# Fitting a nanobody to a YozE SAM-like domain

How does a protein grip a surface where charged and oily side chains lie side by side? Carboxylates are costly to pull out of water, while nonpolar groups favor being covered. A largely helical site on our target, a YozE SAM-like domain-containing protein from Bacilli, presents both. All structures and outcomes here are computed predictions, untested by experiment.

Target sequence: MKPFYQYIQKHRNSSGTSQDSKSQLAELIYLDGDFPKTATDFTSISDYIELNSRYSQWVSQFDELWQAYLNND

Starting nanobody (VHH): QVQLQESGGGLVQPGGSLRLSCAASGSSVSSLRVGWYRQAPGKQRELVAAILTDGSTRYADSVKGRFTISRDNAKNTVYLQMNSLKPEDTAVYYCTAYDPLGVKRYWGQGTQVTVSS

Predicted complex (target, then binder):
Amino acid sequence: MKPFYQYIQKHRNSSGTSQDSKSQLAELIYLDGDFPKTATDFTSISDYIELNSRYSQWVSQFDELWQAYLNND
Amino acid sequence: QVQLQESGGGLVQPGGSLRLSCAASGSSVSSLRVGWYRQAPGKQRELVAAILTDGSTRYADSVKGRFTISRDNAKNTVYLQMNSLKPEDTAVYYCTAYDPLGVKRYWGQGTQVTVSS
Repeated sequence: MKPFYQYIQKHRNSSGTSQDSKSQLAELIYLDGDFPKTATDFTSISDYIELNSRYSQWVSQFDELWQAYLNND
Repeated sequence: QVQLQESGGGLVQPGGSLRLSCAASGSSVSSLRVGWYRQAPGKQRELVAAILTDGSTRYADSVKGRFTISRDNAKNTVYLQMNSLKPEDTAVYYCTAYDPLGVKRYWGQGTQVTVSS
């Protein structure tokens, strides 16, 4: 199972200008040098995102990306 | 579907204590990641504390040592004990539950906590 950090890369910078909030979160995660880049488990990722104030407004988009990750979408 | 009902908010002086309750229905709290978020006027929502399905806990740095989250499975209720309250703890507190199997998050309606002299 690939790390979540690696998985979300396909949601970055889709062709053309994207207004997709998942793409915006994916870009924020990519630019976060402290993000847990090897984690595959919900607890590690959720702990980092939910306890980190820079992600406060992105919890719904995180839930969507996590669902897509579990479904390998 | 999970429903969450918060209670226990109110007005308290600095240094005081309150206990918030989050009563769940529709699913067992032991199957959920249950947490408390708060939102102060003009601020973004922030996670304050969480209790995971295995019973382990998480706290924001701003409340460590002052707040304690706990779970009573028999009452299907999660509590937030808030001690040594400060004016900056003033916010609407929301109970939230994440169901990892259903991949869905639920929110309560919120309860106001006001810490003022």

Numbering runs sequentially along each chain, not by an antibody scheme. CDR1, CDR2 and CDR3 are the nanobody's variable loops. Every mutation is made in the binder, and each variant is built on and compared with the incumbent, the best design so far.

## Around the target's Asp47 and Glu50

Is the arginine 33 to glutamate variant a poorer binder than the starting design?

Prediction: Yes, a far poorer binder. In CDR1, Arg33 hydrogen-bonds to the target's Ser46 and forms salt bridges with its Asp47 and Glu50. The variant cannot be placed reliably on the target, plausibly because glutamate repels the acids that arginine attracts.

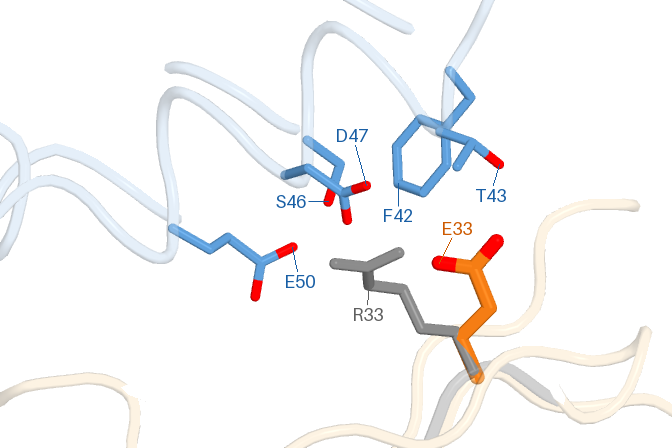
Arginine 33 (gray) to glutamate (orange), overlaid on the incumbent's pose, with target Ser46, Asp47 and Glu50 in blue. Throughout, dashed lines are the polar contacts of just the one model drawn; only those that persist from model to model count as bonds in the text.

Is binding better after arginine 33 to methionine and tyrosine 98 to valine, or not?

Prediction: It is not; it is worse. Methionine cannot form Arg33's salt bridges, and valine lacks the ring that Tyr98, in CDR3, rests against the target's Phe42. No dependable binding geometry emerges, and either mutation could be responsible.

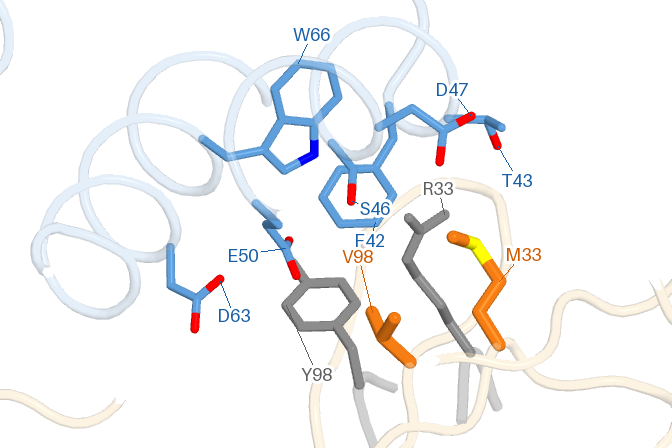
Arginine 33 to methionine and tyrosine 98 to valine, with target Phe42, Asp47, Glu50 and Trp66.

Are arginine 58 to threonine and tyrosine 98 to phenylalanine tolerated without loss of affinity?

Prediction: No, much affinity is lost. In CDR2, Arg58 lies against the target's Asp47 and pairs with its charge. Threonine is short and neutral, whereas phenylalanine preserves the ring at binder position 98. The lost charge is the likelier cause, but the mutations come together and the variant's placement is uncertain.

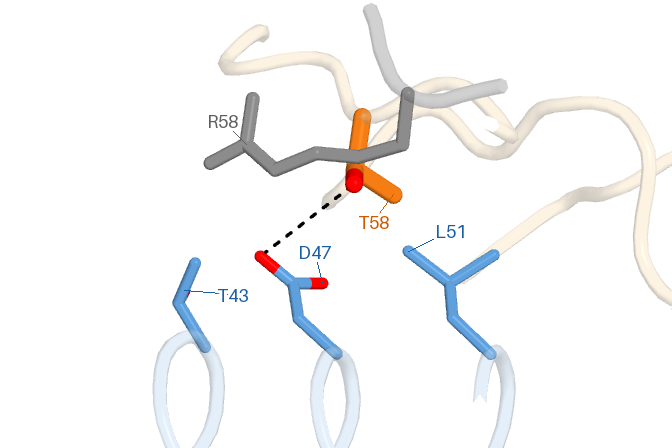
Arginine 58 to threonine, with target Thr43, Asp47 and Leu51.

Is the arginine 33 to leucine variant a poorer binder than the incumbent?

Prediction: Yes, much poorer. Leucine offers no polar partner to the target's Ser46, Asp47 or Glu50, and the complex is poorly defined. Since leucine is neutral, losing arginine's interactions appears costly even without added repulsion.

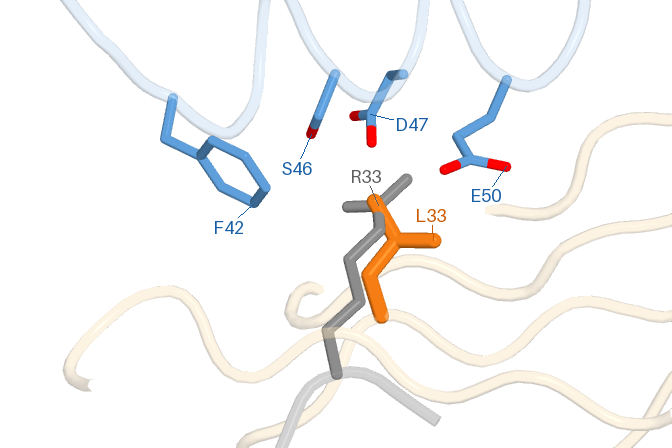
Arginine 33 to leucine, with target Phe42, Ser46, Asp47 and Glu50.

Is binding better after arginine 33 to phenylalanine, or not?

Prediction: No, it is far worse. Phenylalanine supplies bulk but no salt bridge to the target's Asp47 or Glu50, and no trustworthy arrangement results. A nonpolar ring may screen these acids from water without compensating them.

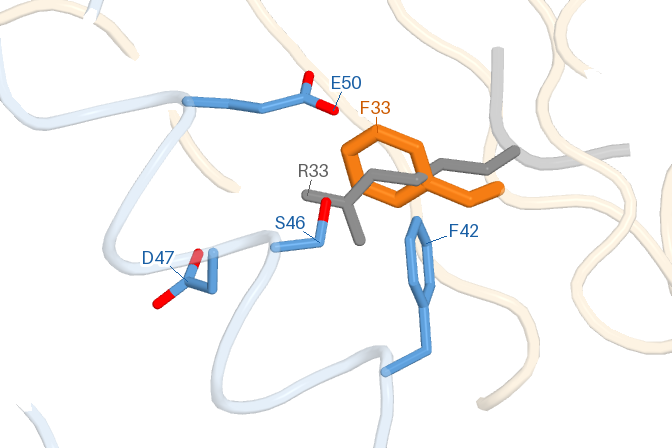
Arginine 33 to phenylalanine, with target Phe42, Ser46, Asp47 and Glu50.

Is arginine 58 to asparagine tolerated without loss of affinity?

Prediction: No, the loss is large. Asparagine can donate hydrogen bonds, but lacks the charge and reach that arginine brings to the target's Asp47. Its own contacts are uncertain, though the result suggests that polarity alone is insufficient here.

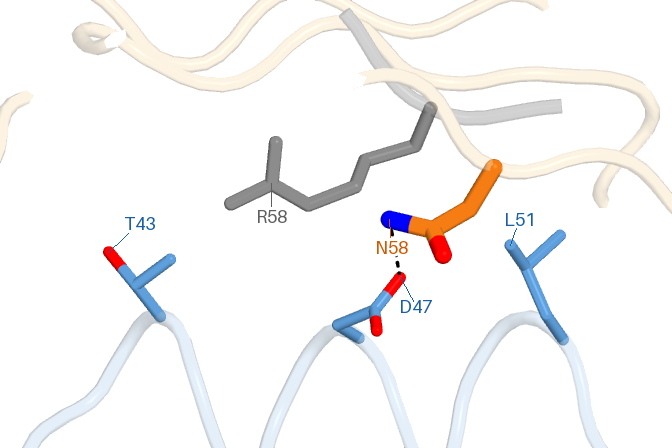
Arginine 58 to asparagine, with target Thr43, Asp47 and Leu51.

## CDR2, CDR3 and the target's Asp63 helix

Is the variant with leucine 52 to tyrosine and valine 103 to serine a poorer binder than the incumbent?

Prediction: Yes, a poorer binder. Leu52 in CDR2 touches the target's Thr43, while Val103 in CDR3 nestles against the target's Gln67 and Leu70. Tyrosine might crowd the first contact, or serine weaken the second. Without a reliable structure or separate mutations, we cannot tell.

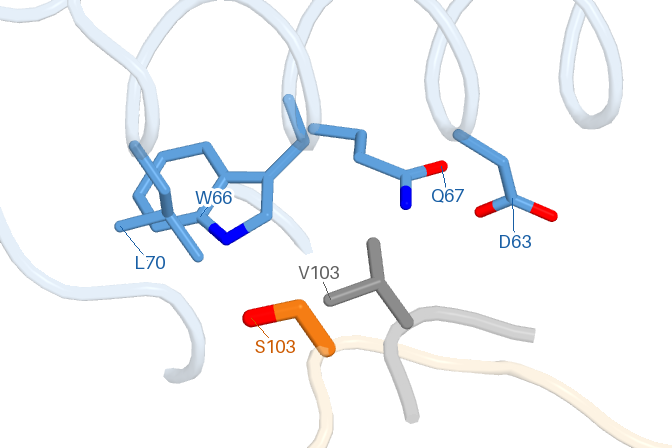
Valine 103 to serine, with target Asp63, Trp66, Gln67 and Leu70.

Is binding better after arginine 33 to phenylalanine and arginine 105 to aspartate, or not?

Prediction: No, much worse. Arg105 in CDR3 forms salt bridges with the target's Glu50 and Asp63 and lies along its Val59 and Asp63. Aspartate would put a negative charge between those acids, and no clear binding mode appears. However, Phe33 alone is already very damaging to the binder, so aspartate's share is unknown.

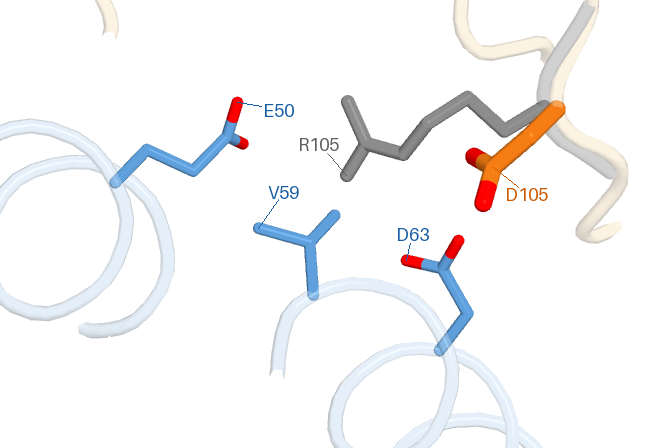
Arginine 105 to aspartate, overlaid on the incumbent's pose, with target Glu50, Val59 and Asp63.

Is tyrosine 59 to arginine tolerated without loss of affinity?

Prediction: Yes, with affinity about unchanged. Either side chain at this CDR2 position only grazes the target's Leu51. The added charge gains no acidic partner, which may be why it makes little difference. The incumbent keeps Tyr59.

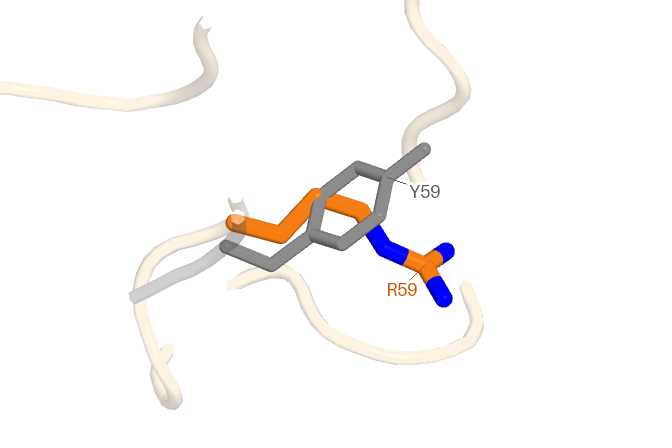
Tyrosine 59 to arginine, with no target residue near enough to draw.

Is the variant with valine 103 to asparagine and arginine 105 to tyrosine a poorer binder than the incumbent?

Prediction: Yes, by a wide margin. Asparagine puts a polar amide where valine meets the target's Leu70, and tyrosine cannot replace the salt bridges to the target's Glu50 and Asp63. Both could matter, and the new contacts remain unresolved.

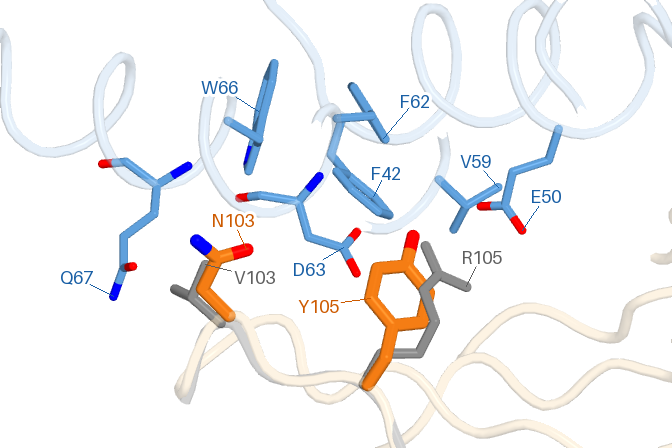
Arginine 105 to tyrosine and valine 103 to asparagine, overlaid on the incumbent's pose, with target Glu50, Val59, Asp63 and Gln67.

## The side chains facing the target's Asp47

Is binding better after arginine 33 to lysine, or not?

Prediction: Not better; about the same. Lysine keeps the hydrogen bond to the target's Ser46 and the salt bridge to its Glu50, though not the one to Asp47. The binder's Arg58 also gains contact with the target's Leu51. Retaining the positive charge probably explains the tolerance. The incumbent keeps Arg33.

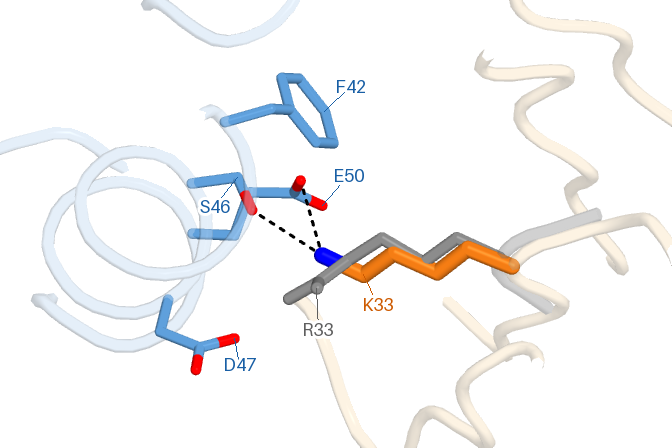
Arginine 33 to lysine, with target Phe42, Ser46, Asp47 and Glu50.

Are arginine 58 to asparagine and tyrosine 98 to isoleucine tolerated without loss of affinity?

Prediction: No, affinity is lost. The binder gives up a charge facing the target's Asp47 and a ring touching its Phe42. The setback is milder than with asparagine alone, so isoleucine may compensate somewhat, but the modelled complex is too uncertain to show how.

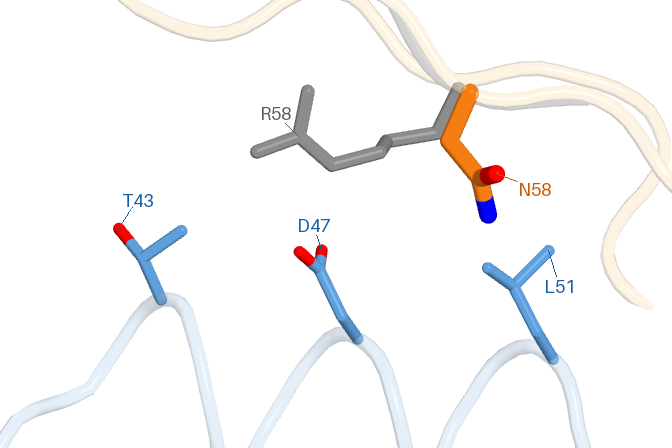
Arginine 58 to asparagine, overlaid on the incumbent's pose, with target Thr43, Asp47 and Leu51.

## The CDR3 and CDR1 loops

Is the variant with glycine 102 to arginine and lysine 104 to arginine a poorer binder than the incumbent?

Prediction: No, it is a better binder. Neither CDR3 position touches the target consistently, before or after, so contacts do not explain the gain. Extra positive charge may attract the acidic surface from a distance, or replacing glycine may stiffen the loop. Neither mutation can be credited alone, and both pass into the new incumbent.

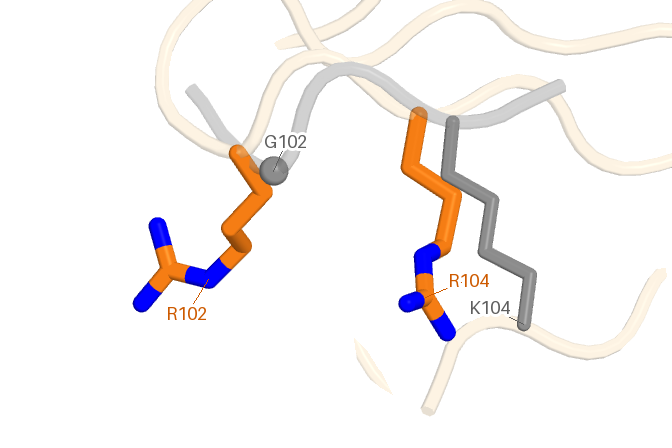
Glycine 102 to arginine and lysine 104 to arginine, with no target residue near enough to draw.

In this new incumbent, is binding better after arginine 33 to lysine, or not?

Prediction: Not better; essentially unchanged. Lysine again holds the target's Ser46 and Glu50 while letting go of its Asp47, suggesting that this position need not bridge both acids. The mutation is not carried forward.

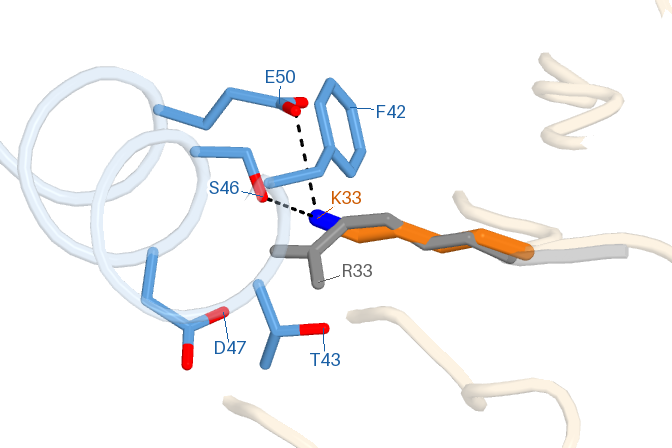
Arginine 33 to lysine, with target Thr43, Ser46, Asp47 and Glu50.

## Beside the target's Phe42

Is proline 100 to tyrosine tolerated without loss of affinity?

Prediction: Yes, and affinity even improves. Pro100 in CDR3 makes no lasting contact, whereas tyrosine settles against the target's Phe42. The backbone of the binder's Val103 also gains a hydrogen bond to the target's Gln67. In the binder's framework, Tyr37 loses contact with target Val59, and Gln44 loses a hydrogen bond to target Ser56. The new interactions seem to outweigh these losses, and this variant becomes the incumbent.

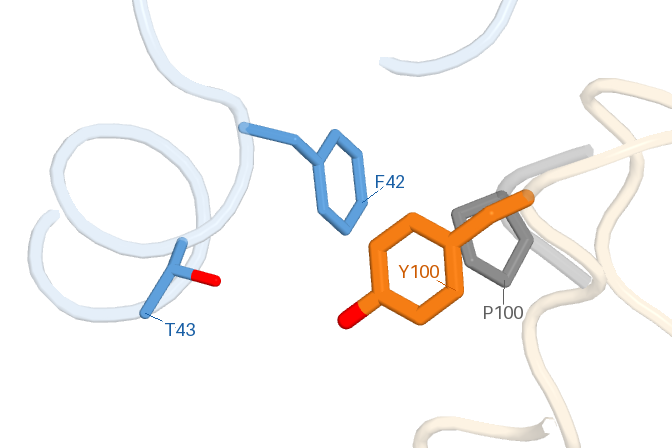
Proline 100 to tyrosine, with target Phe42 and Thr43.

Is the tyrosine 100 to leucine variant a poorer binder than the incumbent?

Prediction: Yes, a poorer binder. Leucine still touches the target's Phe42, binder Arg33 gains a hydrogen bond to target Ser46, and binder Tyr37 again meets target Val59. These contacts do not account for the decline. Perhaps a flat aromatic ring suits Phe42 better than a branched chain does. The incumbent keeps Tyr100.

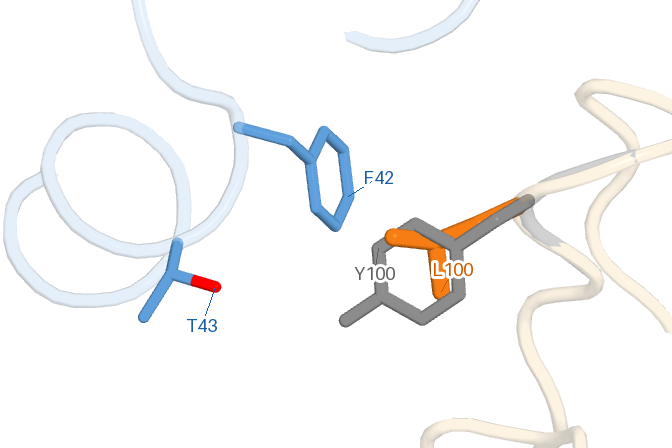
Tyrosine 100 to leucine, with target Phe42 and Thr43.

## Across the target's acidic patch

Is binding better after arginine 105 to methionine, or not?

Prediction: No, it is far worse. Methionine is long and flexible enough that it might still touch the target's Val59, but it cannot form salt bridges with target Glu50 and Asp63. No convincing complex emerges. As the only mutation, it points to the importance of arginine's charged tip.

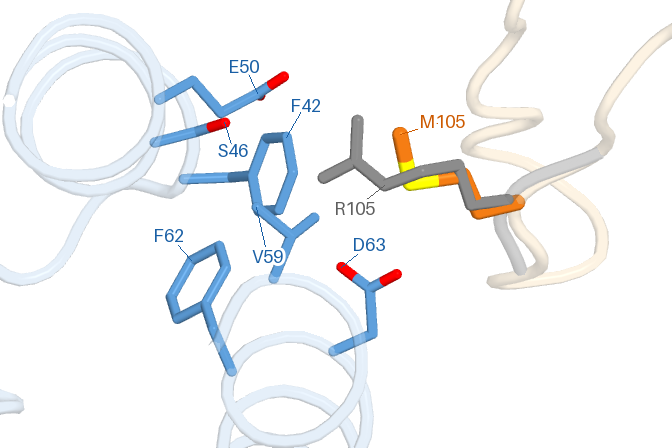
Arginine 105 to methionine, overlaid on the incumbent's pose, with target Glu50, Val59, Phe62 and Asp63.

Are arginine 33 to tryptophan and arginine 58 to glycine tolerated without loss of affinity?

Prediction: No, affinity falls steeply. The target's Asp47 loses its salt-bridge partners, its Glu50 loses the link to binder Arg33, and the nanobody's position becomes uncertain. The CDR3 gains apparently cannot make up for this pair of mutations.

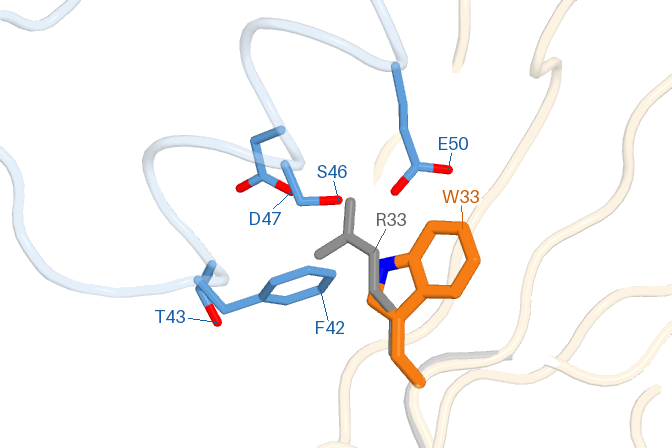
Arginine 33 to tryptophan, overlaid on the incumbent's pose, with target Ser46, Asp47 and Glu50.

## The whole interface

The best design combines proline 100 to tyrosine, glycine 102 to arginine and lysine 104 to arginine. It is predicted to bind far better than the start, with a confidently modelled interface.

Final sequence: QVQLQESGGGLVQPGGSLRLSCAASGSSVSSLRVGWYRQAPGKQRELVAAILTDGSTRYADSVKGRFTISRDNAKNTVYLQMNSLKPEDTAVYYCTAYDYLRVRRYWGQGTQVTVSS

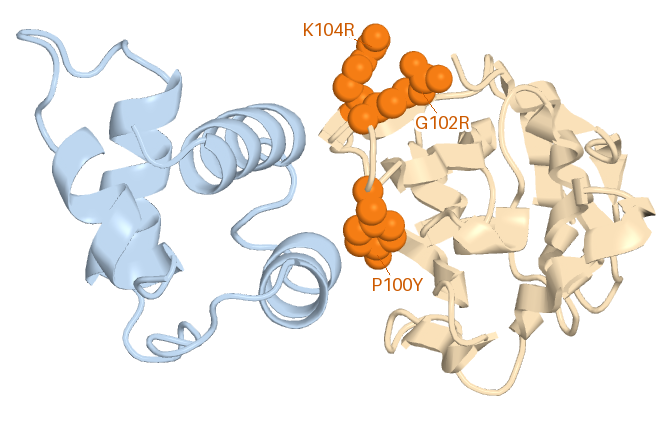
The final complex, with the target in pale blue, the binder in pale orange and side chains that differ from the start as orange spheres.

What does this target want from a binder? The predictions favor long, positively charged side chains facing its acids: binder Arg33 at target Asp47 and Glu50, binder Arg58 at target Asp47, and binder Arg105 at target Glu50 and Asp63. Lysine serves about equally at position 33. Placement seems to matter, since arginine at binder position 59 adds little, while the pair at 102 and 104 helps without steady contact.

Around that core, the predictions favor tyrosine over proline or leucine at binder position 100, where it joins Tyr98 against the target's Phe42. The binder's Val103 provides nonpolar cover for the target's Leu70, although neither it nor Tyr98 is ever mutated alone. Framework Tyr37 hydrogen-bonds to the target's Glu50, and framework Leu47 rests on target Glu50 and Leu51, but their importance is untested.

Above all, the predictions argue against acidic or uncharged replacements for the binder's salt-bridging arginines, even those that preserve bulk or polarity.